# Side-chain replacements in a minibinder against an amidohydrolase

The target was an amidohydrolase from Micrococcaceae, possibly a single domain of it, and the starting design was a helical minibinder of 67 residues.

Target sequence: MIIQAGFDFQLIARPFIVPDGYLLPRLVVMGLDSEMQLDTIEVVSDEFAGTLEPFRDAILNAFDPKWTKYFAIAHAGIWCENSYDDPILVEARLLAEETEKQGVHMIGHFGIDETGYMSAMAHSYFDQYPSHKDLPRTMTHWVHSKIGVCG

Starting binder: MSEEVRELLEEVAELVEKIMPTGDEDFEFSYKSFVKQFDRMVKNPKVSDEEIVANIKDFLRFARRYA

Folding the sequences together gives this model.
Amino acid sequence: MIIQAGFDFQLIARPFIVPDGYLLPRLVVMGLDSEMQLDTIEVVSDEFAGTLEPFRDAILNAFDPKWTKYFAIAHAGIWCENSYDDPILVEARLLAEETEKQGVHMIGHFGIDETGYMSAMAHSYFDQYPSHKDLPRTMTHWVHSKIGVCG
Amino acid sequence: MSEEVRELLEEVAELVEKIMPTGDEDFEFSYKSFVKQFDRMVKNPKVSDEEIVANIKDFLRFARRYA
Repeated sequence: MIIQAGFDFQLIARPFIVPDGYLLPRLVVMGLDSEMQLDTIEVVSDEFAGTLEPFRDAILNAFDPKWTKYFAIAHAGIWCENSYDDPILVEARLLAEETEKQGVHMIGHFGIDETGYMSAMAHSYFDQYPSHKDLPRTMTHWVHSKIGVCG
Repeated sequence: MSEEVRELLEEVAELVEKIMPTGDEDFEFSYKSFVKQFDRMVKNPKVSDEEIVANIKDFLRFARRYA
């Protein structure tokens, strides 16, 4: 399956995180090859508790940089919308920096619950498909960092 | 709100009118999530019009495959 929009990732991940409407504490990694073909879907945690750091190695081991060129993560729960520096967003940026050293680009980060999802990225990457050389190499759009839900 | 955002939202409305009557639950979930995300983005002063446009274009790319 070729991924053509950022909205595709949340649709792919939702059955693993919210099977039959029941939210499970899961963290999912979706790996893509150089042609944006989905080649890896892995639940790397059944004990996700709002931080990525405990699962950093599991995420990094979910794909092989020889074949995987892009990846996205999705997990149970959303972050605080008004928190520009929410720890999970900081953790995601650090993860993306680490994978960039291996030529693998993080192009999606989603929090999912029973009612919807929250995306850390504006997904402009797909406007520049079909060449991975033309895709932005960084998560450039932290669109949710200032929007709050804490209440 | 820019003229480009308004034009893109009109495209969204046209597609949604065609697709929502089919009762596709995955599309309904995705559309409701898009509306919530759009509302969050427009209320956030650090989100640029370019970012809002990119998000709407991404939803359109997704939604057109249902039409």

Every structure and outcome described here was computed, and none rests on a binding measurement.

The binder presented its second and third helices to the target. Its Phe34, Phe59 and Phe62 gathered around target Phe7, while its Asp58 hydrogen-bonded to the backbone of target Gly6 and Phe7. Its second helix also reached the target's Arg14 and the strand bearing Tyr117. Each mutant was made from, and compared with, the best design so far, called the parent sequence.

## 1. R40Q and D58R

Binder Arg40 lay against target Glu81 and Met118, and Asp58 bonded to the Gly6 and Phe7 backbone. The sequence containing both replacements was predicted to bind far more loosely. No reliable pose emerged. Arginine cannot accept backbone hydrogen bonds as aspartate does, a plausible cause, although R40Q may have contributed.

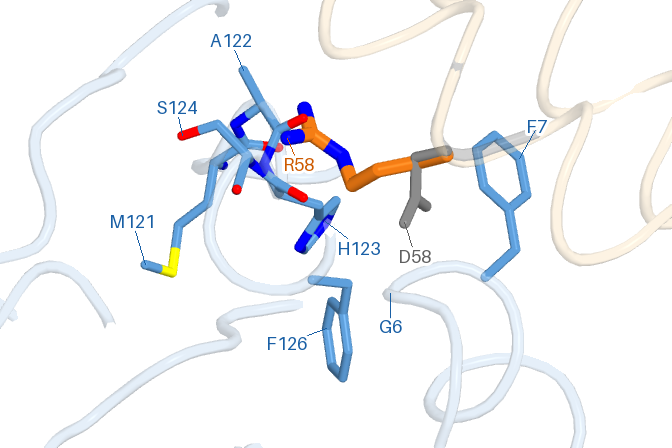
D58R overlaid on the parent pose near target Gly6 and Phe7, with the old side chain gray, the new one orange and target residues blue. Here and below, any dashes link polar atoms that lie close in one sampled model; a bond that most other predictions lack is treated as absent in the text.

## 2. D26A and Q37I

Binder Asp26 touched target Leu11 and formed a salt bridge with Arg14, while Gln37 bonded to the target's Ser119 backbone. The replacements seemed to diminish predicted affinity. The binder's placement became uncertain, perhaps because neither new side chain could form polar bonds.

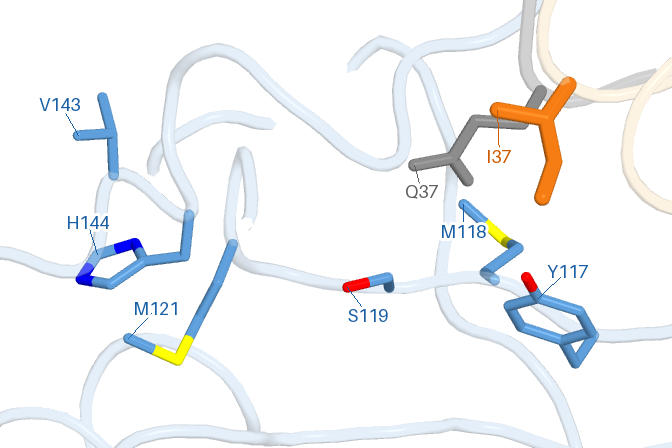
Q37I near target Tyr117, Met118 and Ser119.

## 3. F59Y and F62Y

Both binder phenylalanines contacted target Phe7, and Phe62 also met Leu11. Following the replacements, predicted binding was reduced. No pose could be trusted, but added hydroxyl groups might be poorly accommodated in this nonpolar cluster.

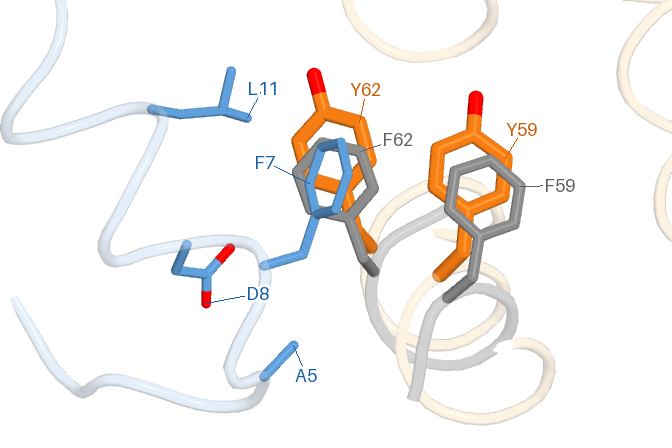
F59Y and F62Y around target Phe7 and Leu11.

## 4. D26R and F29H

Binder Asp26 paired with target Arg14, and Phe29 rested on Arg14, Thr115 and Gly116. With these replacements, the modelled hold on the target loosened greatly. The complex had no dependable arrangement. Repulsion between the new arginine and target Arg14 was one possible cause.

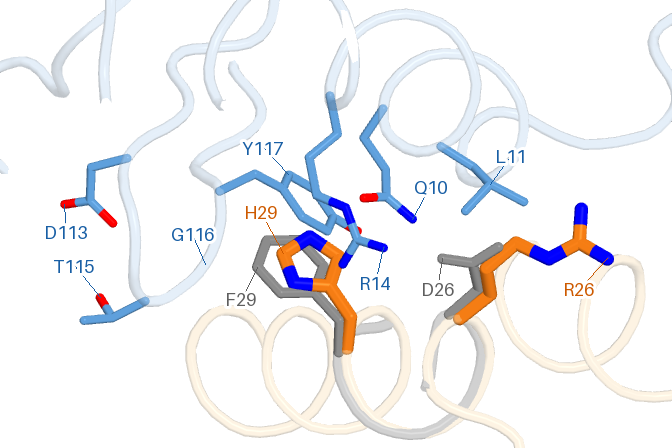
D26R and F29H overlaid on the parent pose near target Arg14 and Thr115.

## 5. F29I and E51Q

Binder Phe29 covered target Arg14, Thr115 and Gly116, while Glu51 touched Ala122. The sequence containing these replacements bound with about the same predicted tightness, and the parent was retained. Ile29 kept only Arg14, and Gln51 grazed Ala122 and Trp142. The binder also lost Asp26's salt bridge and Lys36's bond to the Thr115 backbone, suggesting that these contacts were dispensable.

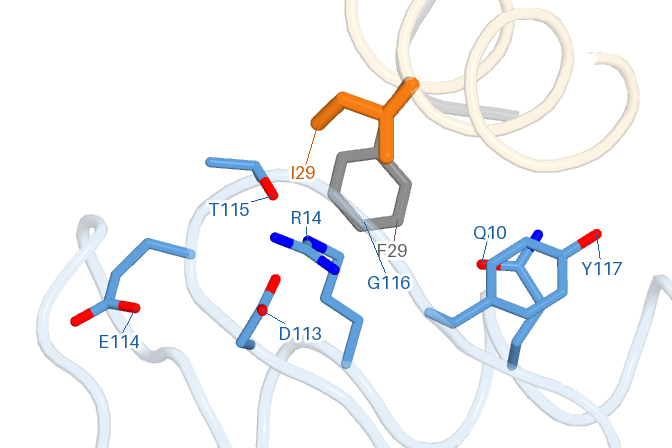
F29I beside target Arg14, Thr115 and Gly116.

## 6. E51D and N55H

Binder Glu51 lay on target Ala122, and Asn55 only brushed Phe7 and Ala122. The replacements seemed to enhance predicted affinity, and this mutant became the parent sequence. Asp51 hydrogen-bonded to target His141, while His55 packed against Phe7. The added ring may have enclosed Phe7 more fully, though either change could have supplied the gain.

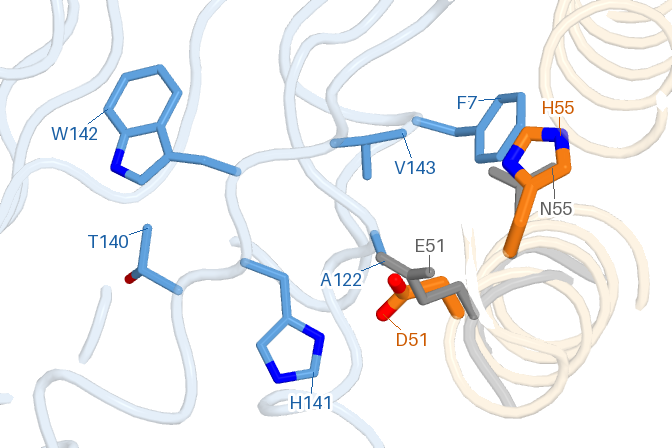
E51D and N55H near target Phe7, Ala122 and His141.

## 7. S30M and S33L

Binder Ser30 hydrogen-bonded to target Gln10, and Ser33 to the Tyr117 backbone. Following the replacements, predicted binding was enhanced, and both were carried forward. Met30 contacted target Phe7, Gln10 and Leu11, while Leu33 lay on Gly116 and Tyr117. Burial of nonpolar surface probably outweighed the lost hydrogen bonds. The pose also shifted, moving binder Gln37 from target Ser119 to Tyr117 and letting Arg65 bond to the target's Ile2 backbone.

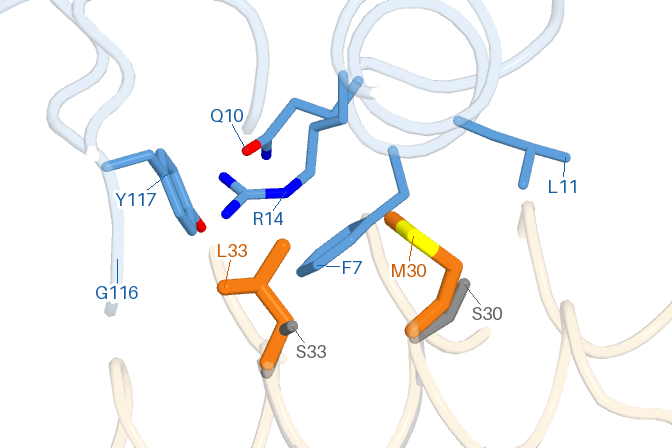
S30M and S33L near target Phe7, Leu11 and Tyr117, with the old binder overlaid on the new pose.

## 8. D51K and K57L

Binder Asp51 now lightly touched target Lys146, and Lys57 lay against Asp127. With the replacements, the computed hold loosened sharply. No credible pose was found. The mutant may have placed like charges together at Lys146 while losing an attraction to Asp127.

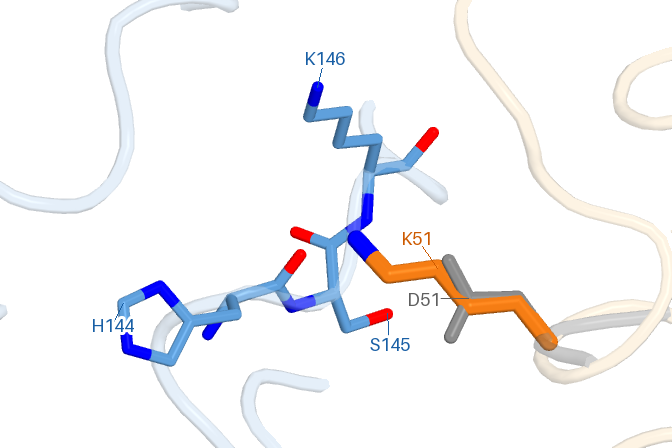
D51K overlaid on the parent pose beside target Lys146.

## 9. K57P and R61L

Binder Lys57 contacted target Asp127, while Arg61 bonded to the Gln4 backbone and touched Phe126. The sequence containing both replacements was predicted to bind much more loosely. Its position was unresolved. Proline lacks the amide hydrogen that sustains a helix, so it may have distorted the turn carrying binder Asp58.

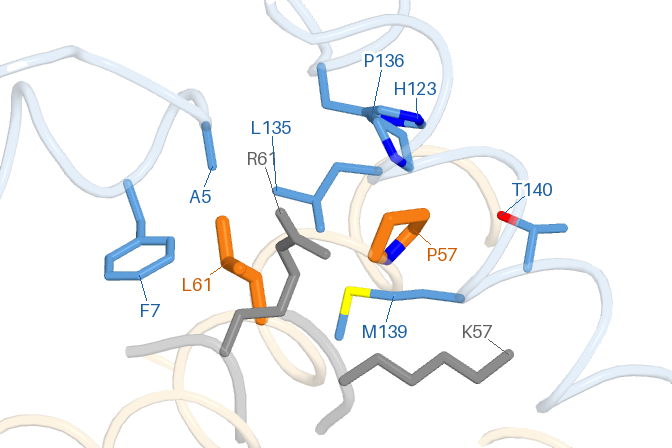
K57P and R61L near target Ala5, Phe7 and His123.

## 10. F34E and K57R

Binder Phe34 packed against target Phe7, and Lys57 against Asp127. The replacements seemed to diminish predicted affinity severely. Glu34 still reached Phe7, whereas Arg57 scarcely met Asp127. Placing a carboxylate in an aromatic cluster was probably costlier than exchanging one positive residue for another.

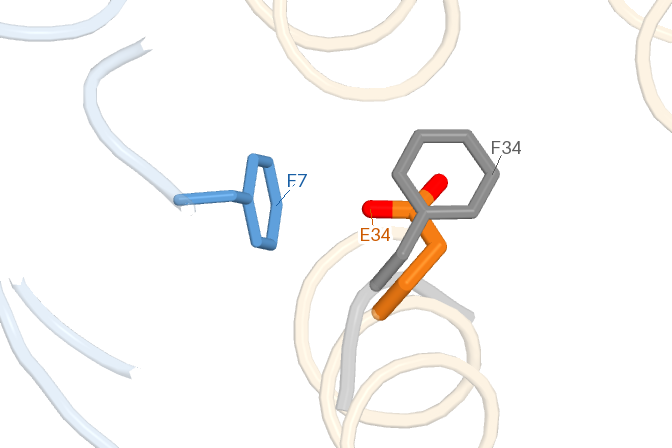
F34E beside target Phe7.

## 11. K57R and D58R

Binder Lys57 touched target Asp127, and Asp58 engaged the Gly6 and Phe7 backbone. Following the replacements, predicted binding was greatly reduced. As with the earlier D58R mutant, no convincing pose remained. This again implicated the loss of aspartate, although K57R had also appeared in a weakened mutant.

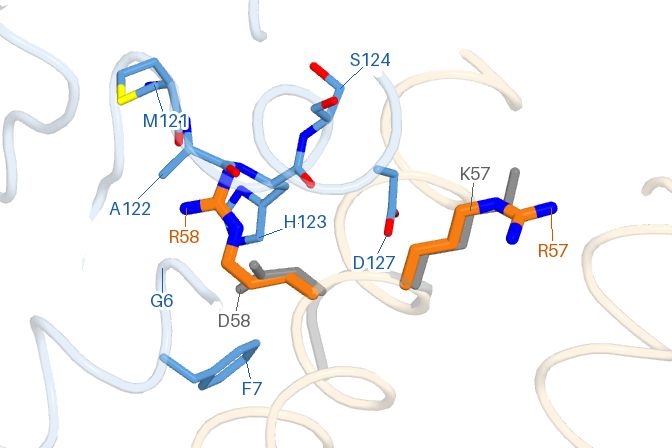
K57R and D58R overlaid on the parent pose near target Gly6, Phe7 and Asp127.

## 12. Q37D and H55F

Binder Gln37 rested on target Tyr117, and His55 on Phe7. With the replacements, the modelled hold loosened. Both contacts survived, and Asp37 even added a hydrogen bond to Tyr117, so the contacts did not explain the decline.

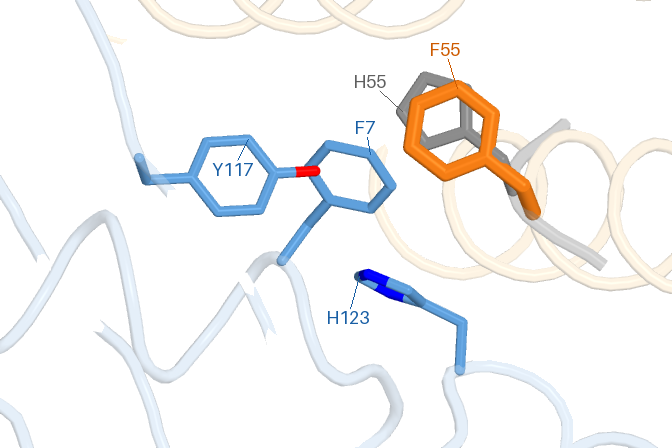
H55F among target Phe7, Tyr117 and His123.

## 13. H55Y and R65I

Binder His55 met target Phe7, while Arg65 bonded to the Ile2 backbone and paired with Asp8. The sequence containing these replacements was predicted to bind far more loosely. It could not be placed with confidence. Isoleucine could form neither of arginine's bonds, and tyrosine may have crowded Phe7.

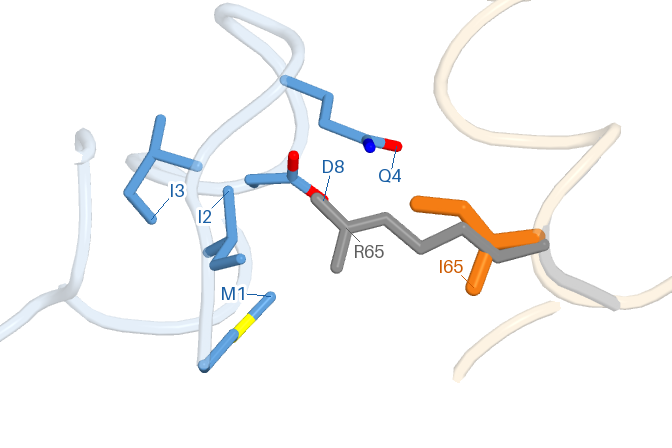
R65I overlaid on the parent pose near target Ile2 and Asp8.

## 14. H55Y and D58E

Binder His55 and Asp58 both adjoined target Phe7, the aspartate through backbone hydrogen bonds. The replacements seemed to diminish predicted affinity greatly, leaving no settled pose. Glutamate preserved the charge but may have been too long for those bonds. The recurring H55Y was equally suspect.

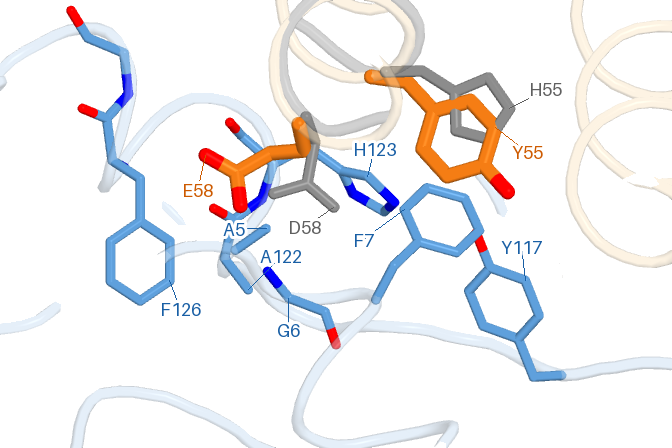
H55Y and D58E overlaid on the parent pose near target Gly6, Phe7 and Tyr117.

## 15. Q37K and F59Y

Binder Gln37 contacted target Tyr117, and Phe59 contacted Phe7. Following the replacements, predicted binding was much reduced. The pose was indeterminate. Both positions had been altered in earlier weakened mutants, and either the new charge or the new hydroxyl could have been unwelcome near the target's rings.

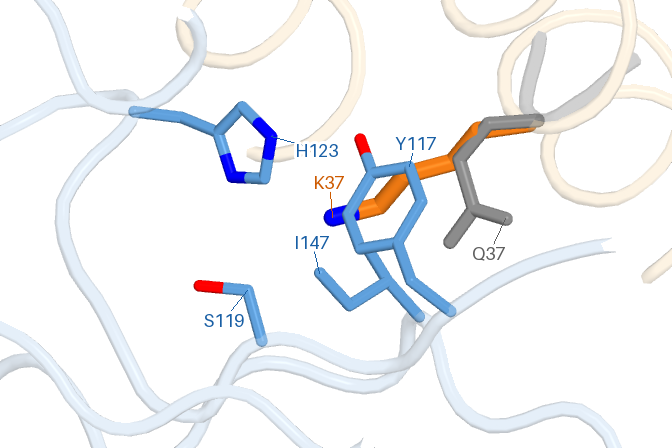
Q37K overlaid on the parent pose near target Tyr117 and Ile147.

## 16. F29E and R65K

Binder Phe29 lay on target Arg14, while Arg65 engaged the Ile2 backbone and Asp8. With the replacements, the computed hold tightened greatly, and this mutant became the parent sequence. Glu29 made no lasting target contact, and Lys65 kept the Asp8 salt bridge while packing on Gln4.

Elsewhere, binder Leu33 gained target Phe7 and Gln10, and Gln37 bonded to the Tyr117 backbone, although Ala54 left Ser124 and Phe62 left Leu11. The second helix may have settled more closely, but neither replacement could be credited alone.

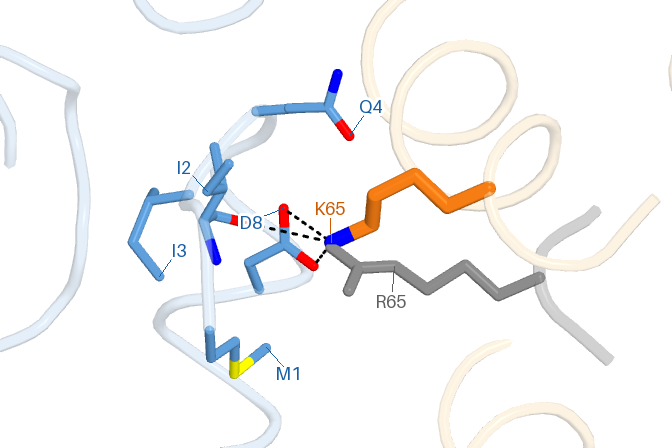
R65K beside target Gln4 and Asp8.

## 17. F34V and R61L

Binder Phe34 packed against target Phe7, whereas Arg61 now only skimmed Gln4 and Ala5. The sequence containing these replacements was predicted to bind more loosely. Val34 still touched Phe7 and Leu61 reached Phe126, but binder Leu33 lost Phe7 and Gln10. The smaller valine may have supported the cluster less well.

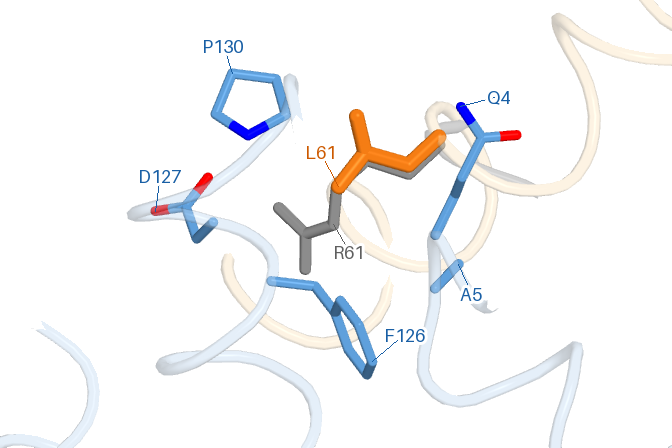
R61L near target Gln4 and Phe126, with the old binder overlaid on the new pose.

## 18. Q37L and R40W

Binder Gln37 bonded to the target's Tyr117 backbone and touched Ile147, while Arg40 grazed Thr115 and Ile147. The replacements seemed to diminish predicted affinity markedly. No reliable complex emerged. Leucine could not keep the hydrogen bond, and tryptophan may have been too bulky.

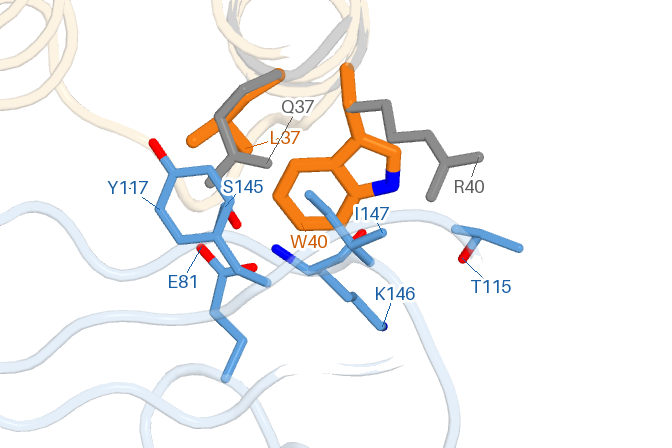
Q37L and R40W overlaid on the parent pose near target Tyr117 and Ile147.

## The final design and the target's preferences

The best design was mutant 16, carrying F29E, S30M, S33L, E51D, N55H and R65K. Its interface was confidently modelled, and it was predicted to bind far better than the start.

Final binder: MSEEVRELLEEVAELVEKIMPTGDEDFEEMYKLFVKQFDRMVKNPKVSDEDIVAHIKDFLRFARKYA

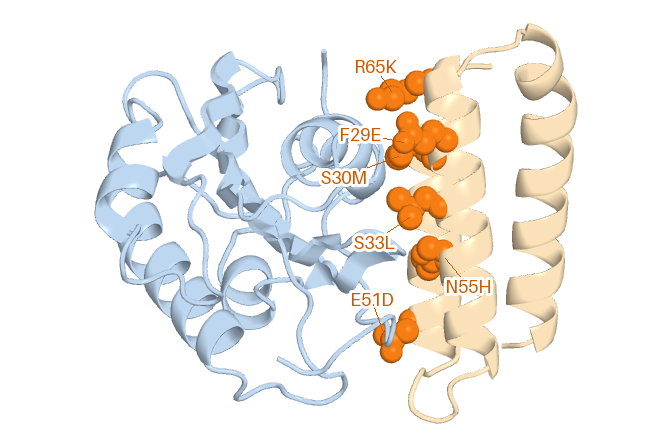
The final complex, with the target pale blue, the binder pale orange and side chains differing from the start as orange spheres.

The predictions favored enclosing target Phe7 with nonpolar side chains at binder positions 30, 33, 34, 59 and 62, joined by histidine at 55. They also favored a few well-placed polar groups: Asp58 at the backbone of target Gly6 and Phe7, Gln37 at the Tyr117 backbone, and a positive residue at 65, lysine in the best design, opposite Asp8. Binder position 29 needed no aromatic ring.

Predicted binding suffered in mutants that put charge, hydroxyl groups or larger rings into the Phe7 cluster, shrank Phe34, or replaced Gln37 or Asp58. It also fell with proline in the third helix, or with positive residues facing target Arg14 or Lys146. Because replacements always came in pairs, these preferences remain inferences about individual positions.